The target was Cmr5, a CRISPR type III-B/RAMP module-associated protein from Chloroflexota.

Target sequence: MKTIEQELAKQVYDRVETFAEAHPVKDCPERKKYGGLAHKLPILVRTAGLAEALAFAQSRKKDEHRDKMLDDLAQALGKTDRNALADASRRAGLQEYVRLTRRTMLALKWFKRFAQSVLEVEATDEGDERGGS

Starting minibinder: DEVLSDEEIDERIERRIRQLAREHGVDYNRLVEAMNEHPAFRAQLMREAAEFGEMTADQLQRFLDEMAELVRQLLEFLRNDPDFDEDDLRARPQ

This is the structural model for those sequences.
Amino acid sequence: MKTIEQELAKQVYDRVETFAEAHPVKDCPERKKYGGLAHKLPILVRTAGLAEALAFAQSRKKDEHRDKMLDDLAQALGKTDRNALADASRRAGLQEYVRLTRRTMLALKWFKRFAQSVLEVEATDEGDERGGS
Amino acid sequence: DEVLSDEEIDERIERRIRQLAREHGVDYNRLVEAMNEHPAFRAQLMREAAEFGEMTADQLQRFLDEMAELVRQLLEFLRNDPDFDEDDLRARPQ
Repeated sequence: MKTIEQELAKQVYDRVETFAEAHPVKDCPERKKYGGLAHKLPILVRTAGLAEALAFAQSRKKDEHRDKMLDDLAQALGKTDRNALADASRRAGLQEYVRLTRRTMLALKWFKRFAQSVLEVEATDEGDERGGS
Repeated sequence: DEVLSDEEIDERIERRIRQLAREHGVDYNRLVEAMNEHPAFRAQLMREAAEFGEMTADQLQRFLDEMAELVRQLLEFLRNDPDFDEDDLRARPQ
């Protein structure tokens, strides 16, 4: 029997693994951008709320690999892309917003774990323009 | 420590909000509208929801307790606003 968590873990794993195959060099900037956001976004949701965290993540300097992580998150949650997820977060009624926030955090738990285990990006690795590489 | 389904969580949240509406003497649908329309309340509630992701029964109870306190604060805030119309919290005629 599959729980919602087990289904999300599969959805997230498949997407992270696909990204890893497309960017096979460990320590590459692409993995650090993707994995860095996977580590940071749960913190942003907890401190600012879902809608604000998504808006902030999209308002930074455009980066296709961070955008890919947001699109992968959205698709794991059943949304077309990162804009659809952000729109849903702004428009959801109370119970749907609670559910969407919880499911987003659950998916982000798996993104963070697979960023460490599949992409080998740690929480202390800086994937932004200030990171040393 | 069994993780609850989304359906169980949604049912418990709705039940608690209905109970809070009765306790505070307000209409359920109006309370939900007020909760949705107040940005600070939404942000605070979402930060509480983000603490859990998955929820056991104990974690859901903690969330519901925090939600109840936020509802109390929301209603106190609304009722202390000199422009607030108490009819906004009452059921519409059938």

Every structure and binding outcome here was predicted by computer, and none was measured in an assay.

## Design 1: Q59D and P93A

The Q59D/P93A variant was predicted to bind the target more avidly than the starting binder, and it became the parent, the base for further substitutions. Neither position 59 in helix 4 nor loop position 93 made a lasting target contact before or after, so the contacts do not explain the gain.

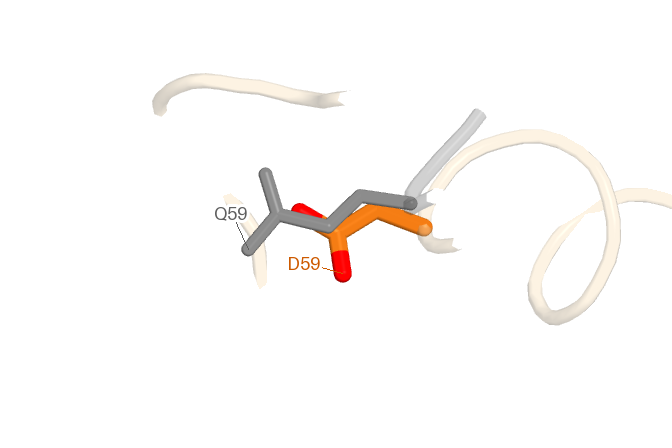
Q59D, with no target residue near enough to draw; close-ups show the old side chain in gray, the new one in orange and target residues in blue. Only one of the repeated predictions is pictured each time, with dashes for its possible hydrogen bonds; only those that persist from model to model count as bonds in the text.

## Design 2: M46L

With M46L, in helix 3, the computed affinity was lower than the parent's. The methionine had rested against target Y97 and V98, while the leucine variant could not be placed reliably on the target. Both side chains are hydrophobic, but branched leucine may fit poorly where flexible methionine can adapt.

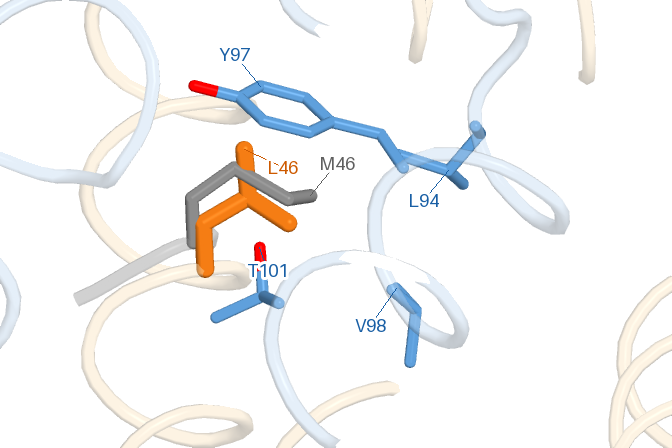
M46L beside target L94, Y97, V98 and T101.

## Design 3: M46Y

The thing to know about M46Y is that it greatly weakened the predicted interaction. No trustworthy binding arrangement emerged. The space beside target Y97 and V98 was probably too tight for a rigid aromatic ring, and the parent kept its methionine.

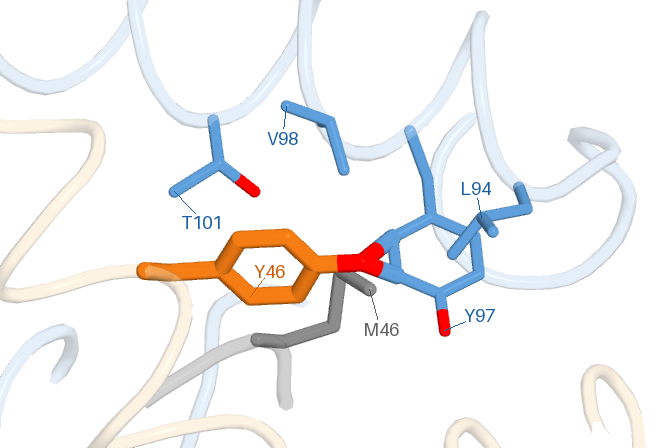
M46Y beside target L94, Y97, V98 and T101.

## Design 4: D10S and E54R

The D10S/E54R variant was expected to bind far less avidly than the parent. Binder D10, in helix 1, had formed a salt bridge with target R99 and a backbone hydrogen bond to target Q95. Binder loop residue E54 had touched target L106 and lain near the like-charged target E5.

Reversing that charge might have eased a repulsion, but serine cannot replace a salt bridge. With two substitutions and an uncertain pose, the cause remained open.

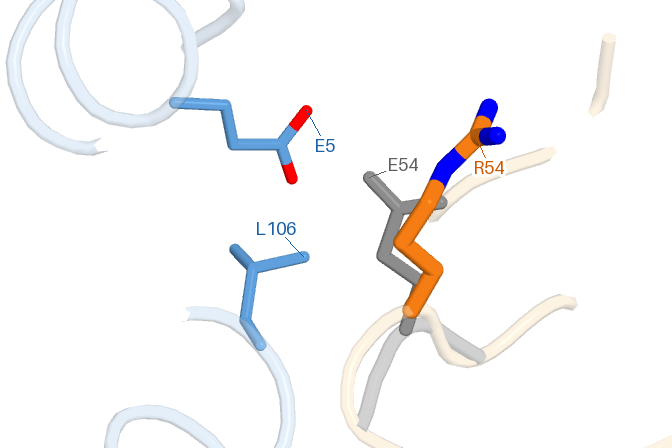
E54R near target E5 and L106, with the variant overlaid on the parent's pose.

## Design 5: R47L and G53W

The modelled affinity of the R47L/G53W variant was much lower than the parent's. Binder R47, in helix 3, had lain across target R46, T47 and A48, and the backbone of binder loop residue G53 had hydrogen-bonded to target R102. The variant found no convincing pose. Losing arginine's reach, adding tryptophan's bulk, or both could have been responsible.

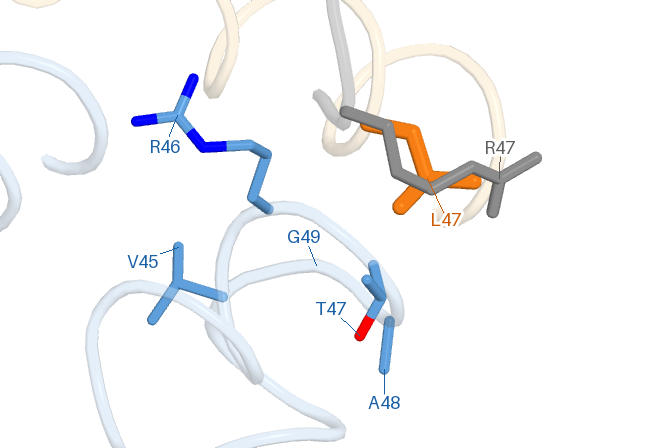
R47L alongside target V45, R46, T47, A48 and G49.

## Design 6: A49L

A49L, in helix 3, weakened the predicted interaction. The alanine had only grazed target V98, T101 and R102, and with leucine the binder's placement became uncertain. Light contact need not mean spare room: the helix may sit too close here for a larger side chain.

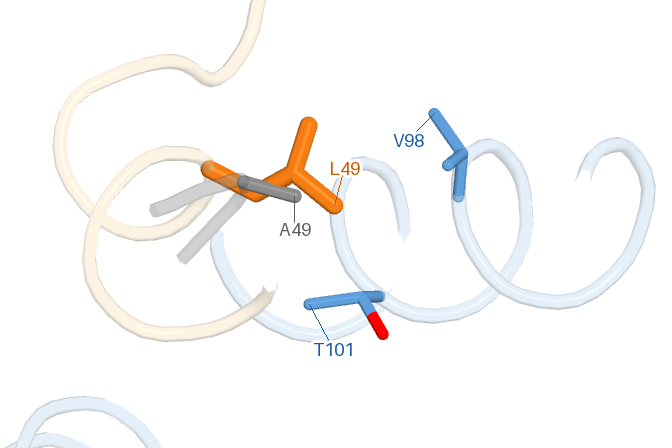
A49L facing target V98 and T101.

## Design 7: E48A and G53P

The E48A/G53P variant was predicted to bind far more avidly than the parent, and both substitutions were carried forward. Binder position 48, in helix 3, had no stable target contact in either form. Where G53 had offered a backbone hydrogen bond to target R102, proline settled against target M105 and L106.

Elsewhere, binder I17 reached target L94, binder N36 met target G93, and binder R42 added a hydrogen bond to the backbone of target R90. Binder M46 and R47 lost contact with target V98 and R46, respectively. Proline plausibly covered a hydrophobic patch while stiffening the loop, but helix-friendly alanine may also have helped, and neither was tried alone.

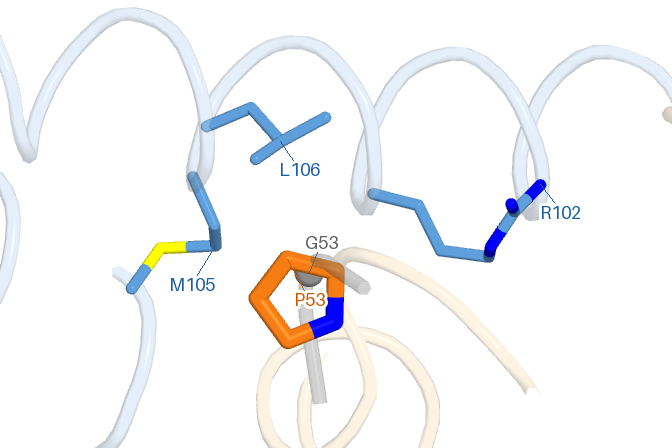
G53P next to target R102, M105 and L106.

## Design 8: D6E and R42D

Together, D6E and R42D left the computed affinity far below the new parent's, with no dependable pose. Binder D6, in helix 1, had formed salt bridges with target R99, R102 and R103. Binder R42, in helix 3, had leaned on target Y97 and hydrogen-bonded to the target backbone at S89, R90 and A92.

Glutamate preserves the charge at position 6, whereas aspartate cannot donate arginine's hydrogen bonds. That makes R42D the likelier cause, although the pair did not isolate it.

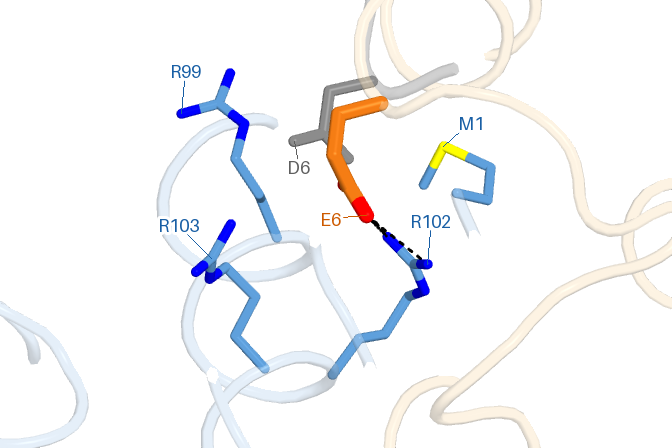
D6E among target M1, R99, R102 and R103.

## Design 9: N36I

N36I, in helix 2, sharply weakened the modelled interaction. Isoleucine still touched target G93 and L94 but lost asparagine's hydrogen bond to the L94 backbone. Binder R42 also lost its bonds to target R90 and A92, and binder L45 left target Y97. New contacts from binder I13 and M46 to target V98 apparently could not make up for the looser polar grip on the target backbone.

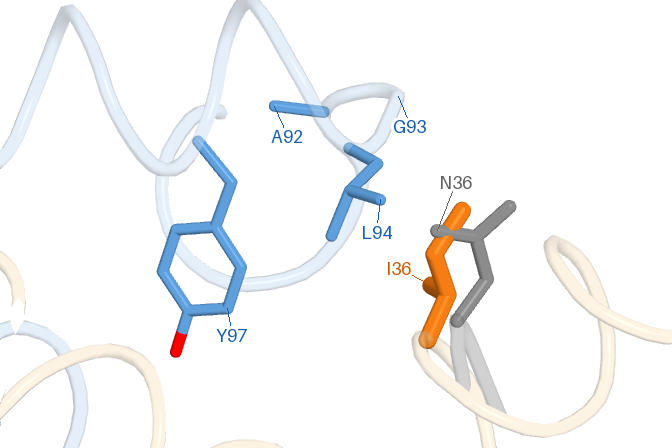
N36I near target A92, G93, L94 and Y97.

## Design 10: R42E

The R42E variant was expected to bind much less avidly than the parent. Glutamate stayed against target Y97, but the hydrogen bonds to the target backbone at S89, R90 and A92 vanished. Binder N36 and L45 lost packing contacts, while binder M46 and R47 regained some. Backbone carbonyl oxygens need hydrogen-bond donors, which probably explains why arginine suited this spot and an acid did not.

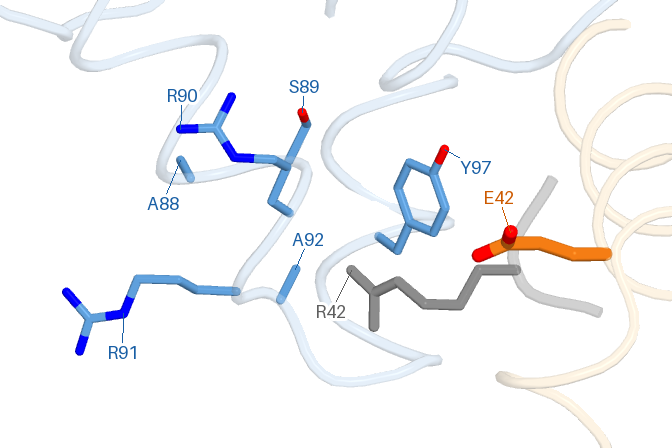
R42E beside target A88, S89, R90, R91, A92 and Y97.

## Design 11: A43N and F63L

Compared with the parent, the A43N/F63L variant had lower predicted affinity. In helix 3, binder A43 had only brushed target A48 and G49, whereas asparagine touched and hydrogen-bonded to target E52. In helix 4, leucine scarcely reached target V98, which phenylalanine had covered.

Binder I13 gained contact with that valine, and binder M55 slipped off target R102. The lost aromatic packing may have outweighed the new hydrogen bond, though the two effects were not separated.

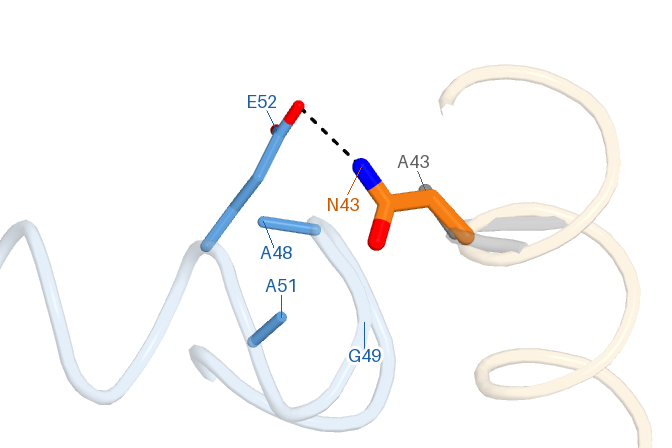
A43N facing target A48, G49, A51 and E52.

## Design 12: M35R and P53D

The M35R/P53D pair greatly weakened the computed interaction and left the binding pose unresolved. Binder M35, in helix 2, had nestled against target L94 and made a backbone hydrogen bond to target Y97, while binder P53 had covered target M105 and L106. Each substitution put a charge where a hydrophobic contact had been, so either could have been costly.

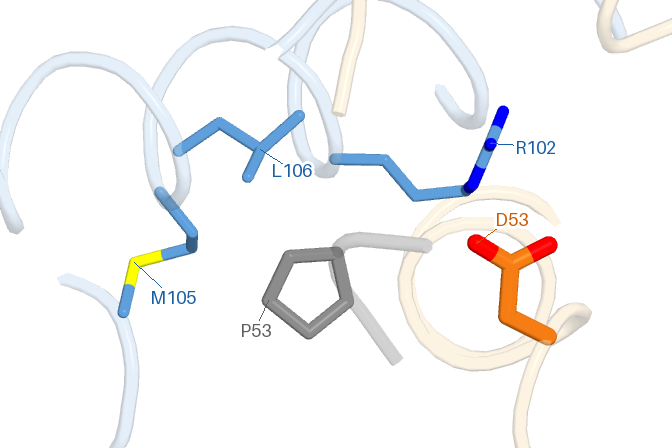
P53D near target R102, M105 and L106, with the variant overlaid on the parent's pose.

## Design 13: M46S

The M46S variant was predicted to bind far more avidly than the parent, and it took the parent's place. Methionine had by now been lodged among target G49, L50, A51, S89 and Y97. Serine kept the G49 and Y97 contacts and added hydrogen bonds to target T101 and the backbone of target L50.

Binder I13 picked up target V98, although binder D10 lost its backbone hydrogen bond and binder I17 and N36 each shed a contact. A cramped site with polar partners would account for serine's success, and also for the losses with leucine and tyrosine in an earlier parent.

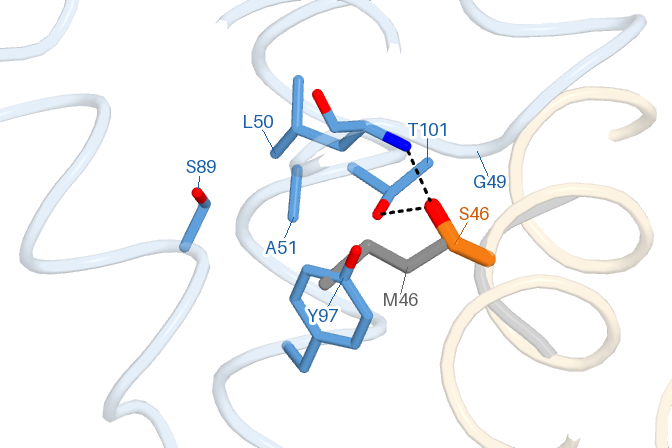
M46S surrounded by target G49, L50, A51, S89, Y97 and T101.

## Design 14: A43L

The modelled affinity of the A43L variant was about the same as the parent's, and the substitution was not kept. Alanine had skimmed target A48, G49 and E52, and leucine made fuller contact with A48 and E52. Extra hydrophobic surface seemingly counted for little at this partly polar spot.

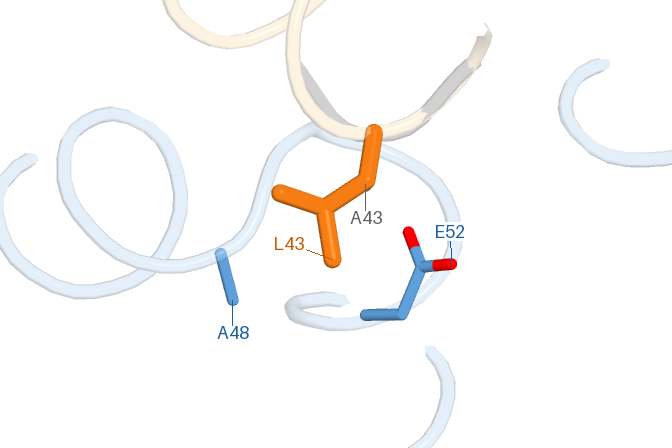
A43L against target A48 and E52.

## Design 15: D6N and A43S

D6N with A43S left the predicted interaction essentially unchanged, so the parent stayed. At binder position 6, asparagine still lay against target R99 but traded salt bridges with target R102 and R103 for a hydrogen bond to R102. Serine turned alanine's glancing contact into a hydrogen bond to the backbone of target A48. Both substitutions may have been neutral, or a loss and a gain may have cancelled.

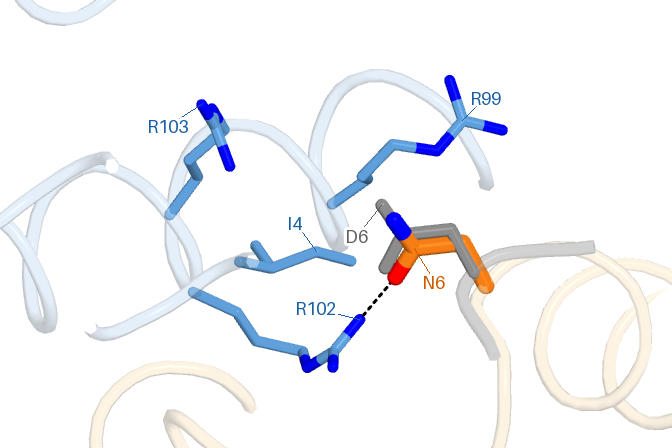
D6N among target I4, R99, R102 and R103.

## Design 16: D6W and D10T

The D6W/D10T variant was expected to bind far less avidly than the parent. Tryptophan lay against target R99 and R102, and threonine hardly reached target Q95. The aspartates' salt bridges to target R99, R102 and R103 were gone, as was the contact between binder I13 and target V98.

Binder N36 gained a hydrogen bond to the backbone of target L94, and binder E54 a salt bridge with target K109. Removing both acids from an arginine-rich patch probably cost more than these returned.

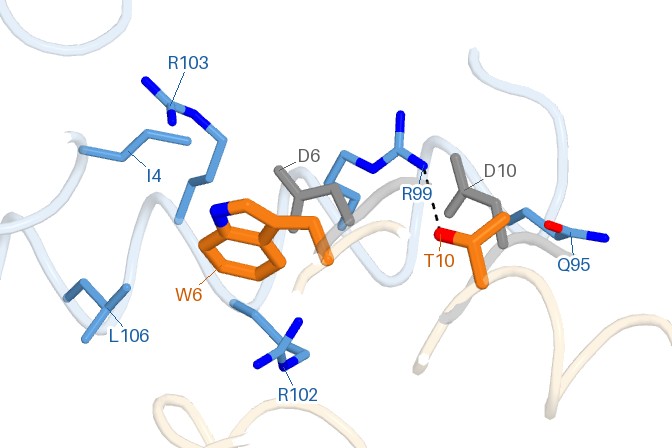
D6W and D10T with target I4, Q95, R99, R102, R103 and L106.

## The final binder

Design 13 was the best overall. It carried M46S, E48A, G53P, Q59D and P93A, had a confidently modelled interface, and was predicted to bind far better than the starting binder.

Final sequence: DEVLSDEEIDERIERRIRQLAREHGVDYNRLVEAMNEHPAFRAQLSRAAAEFPEMTADDLQRFLDEMAELVRQLLEFLRNDPDFDEDDLRARAQ

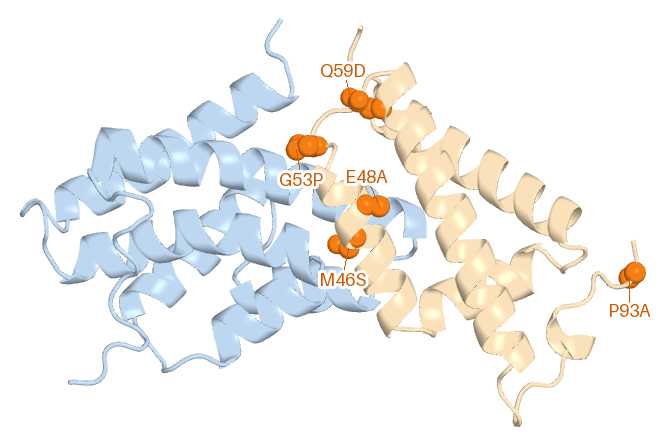
The whole final complex, with the target in pale blue, the binder in pale orange and side chains that differ from the start as orange spheres.

## What Cmr5 wants from a binder

The predictions favor a close-fitting helix 3, with small, hydrogen-bonding serine at binder position 46 and alanine at 49. They also favor hydrogen-bond donors, arginine at 42 and asparagine at 36, facing the target backbone from S89 to L94. Position 43 appears tolerant.

Less certainly, because the evidence came from paired substitutions, they favor hydrophobic cover: binder P53 on target M105 and L106, binder M35 on target L94, and binder F63 on target V98. On the same footing, acids at binder positions 6 and 10 suit target R99, R102 and R103, though asparagine at 6 was tolerated alongside A43S.

The predictions argue against branched or aromatic bulk at 46, leucine at 49, an acid at 42 and isoleucine at 36. Placing charges on the hydrophobic patches, or removing both aspartates at 6 and 10, also looks best avoided.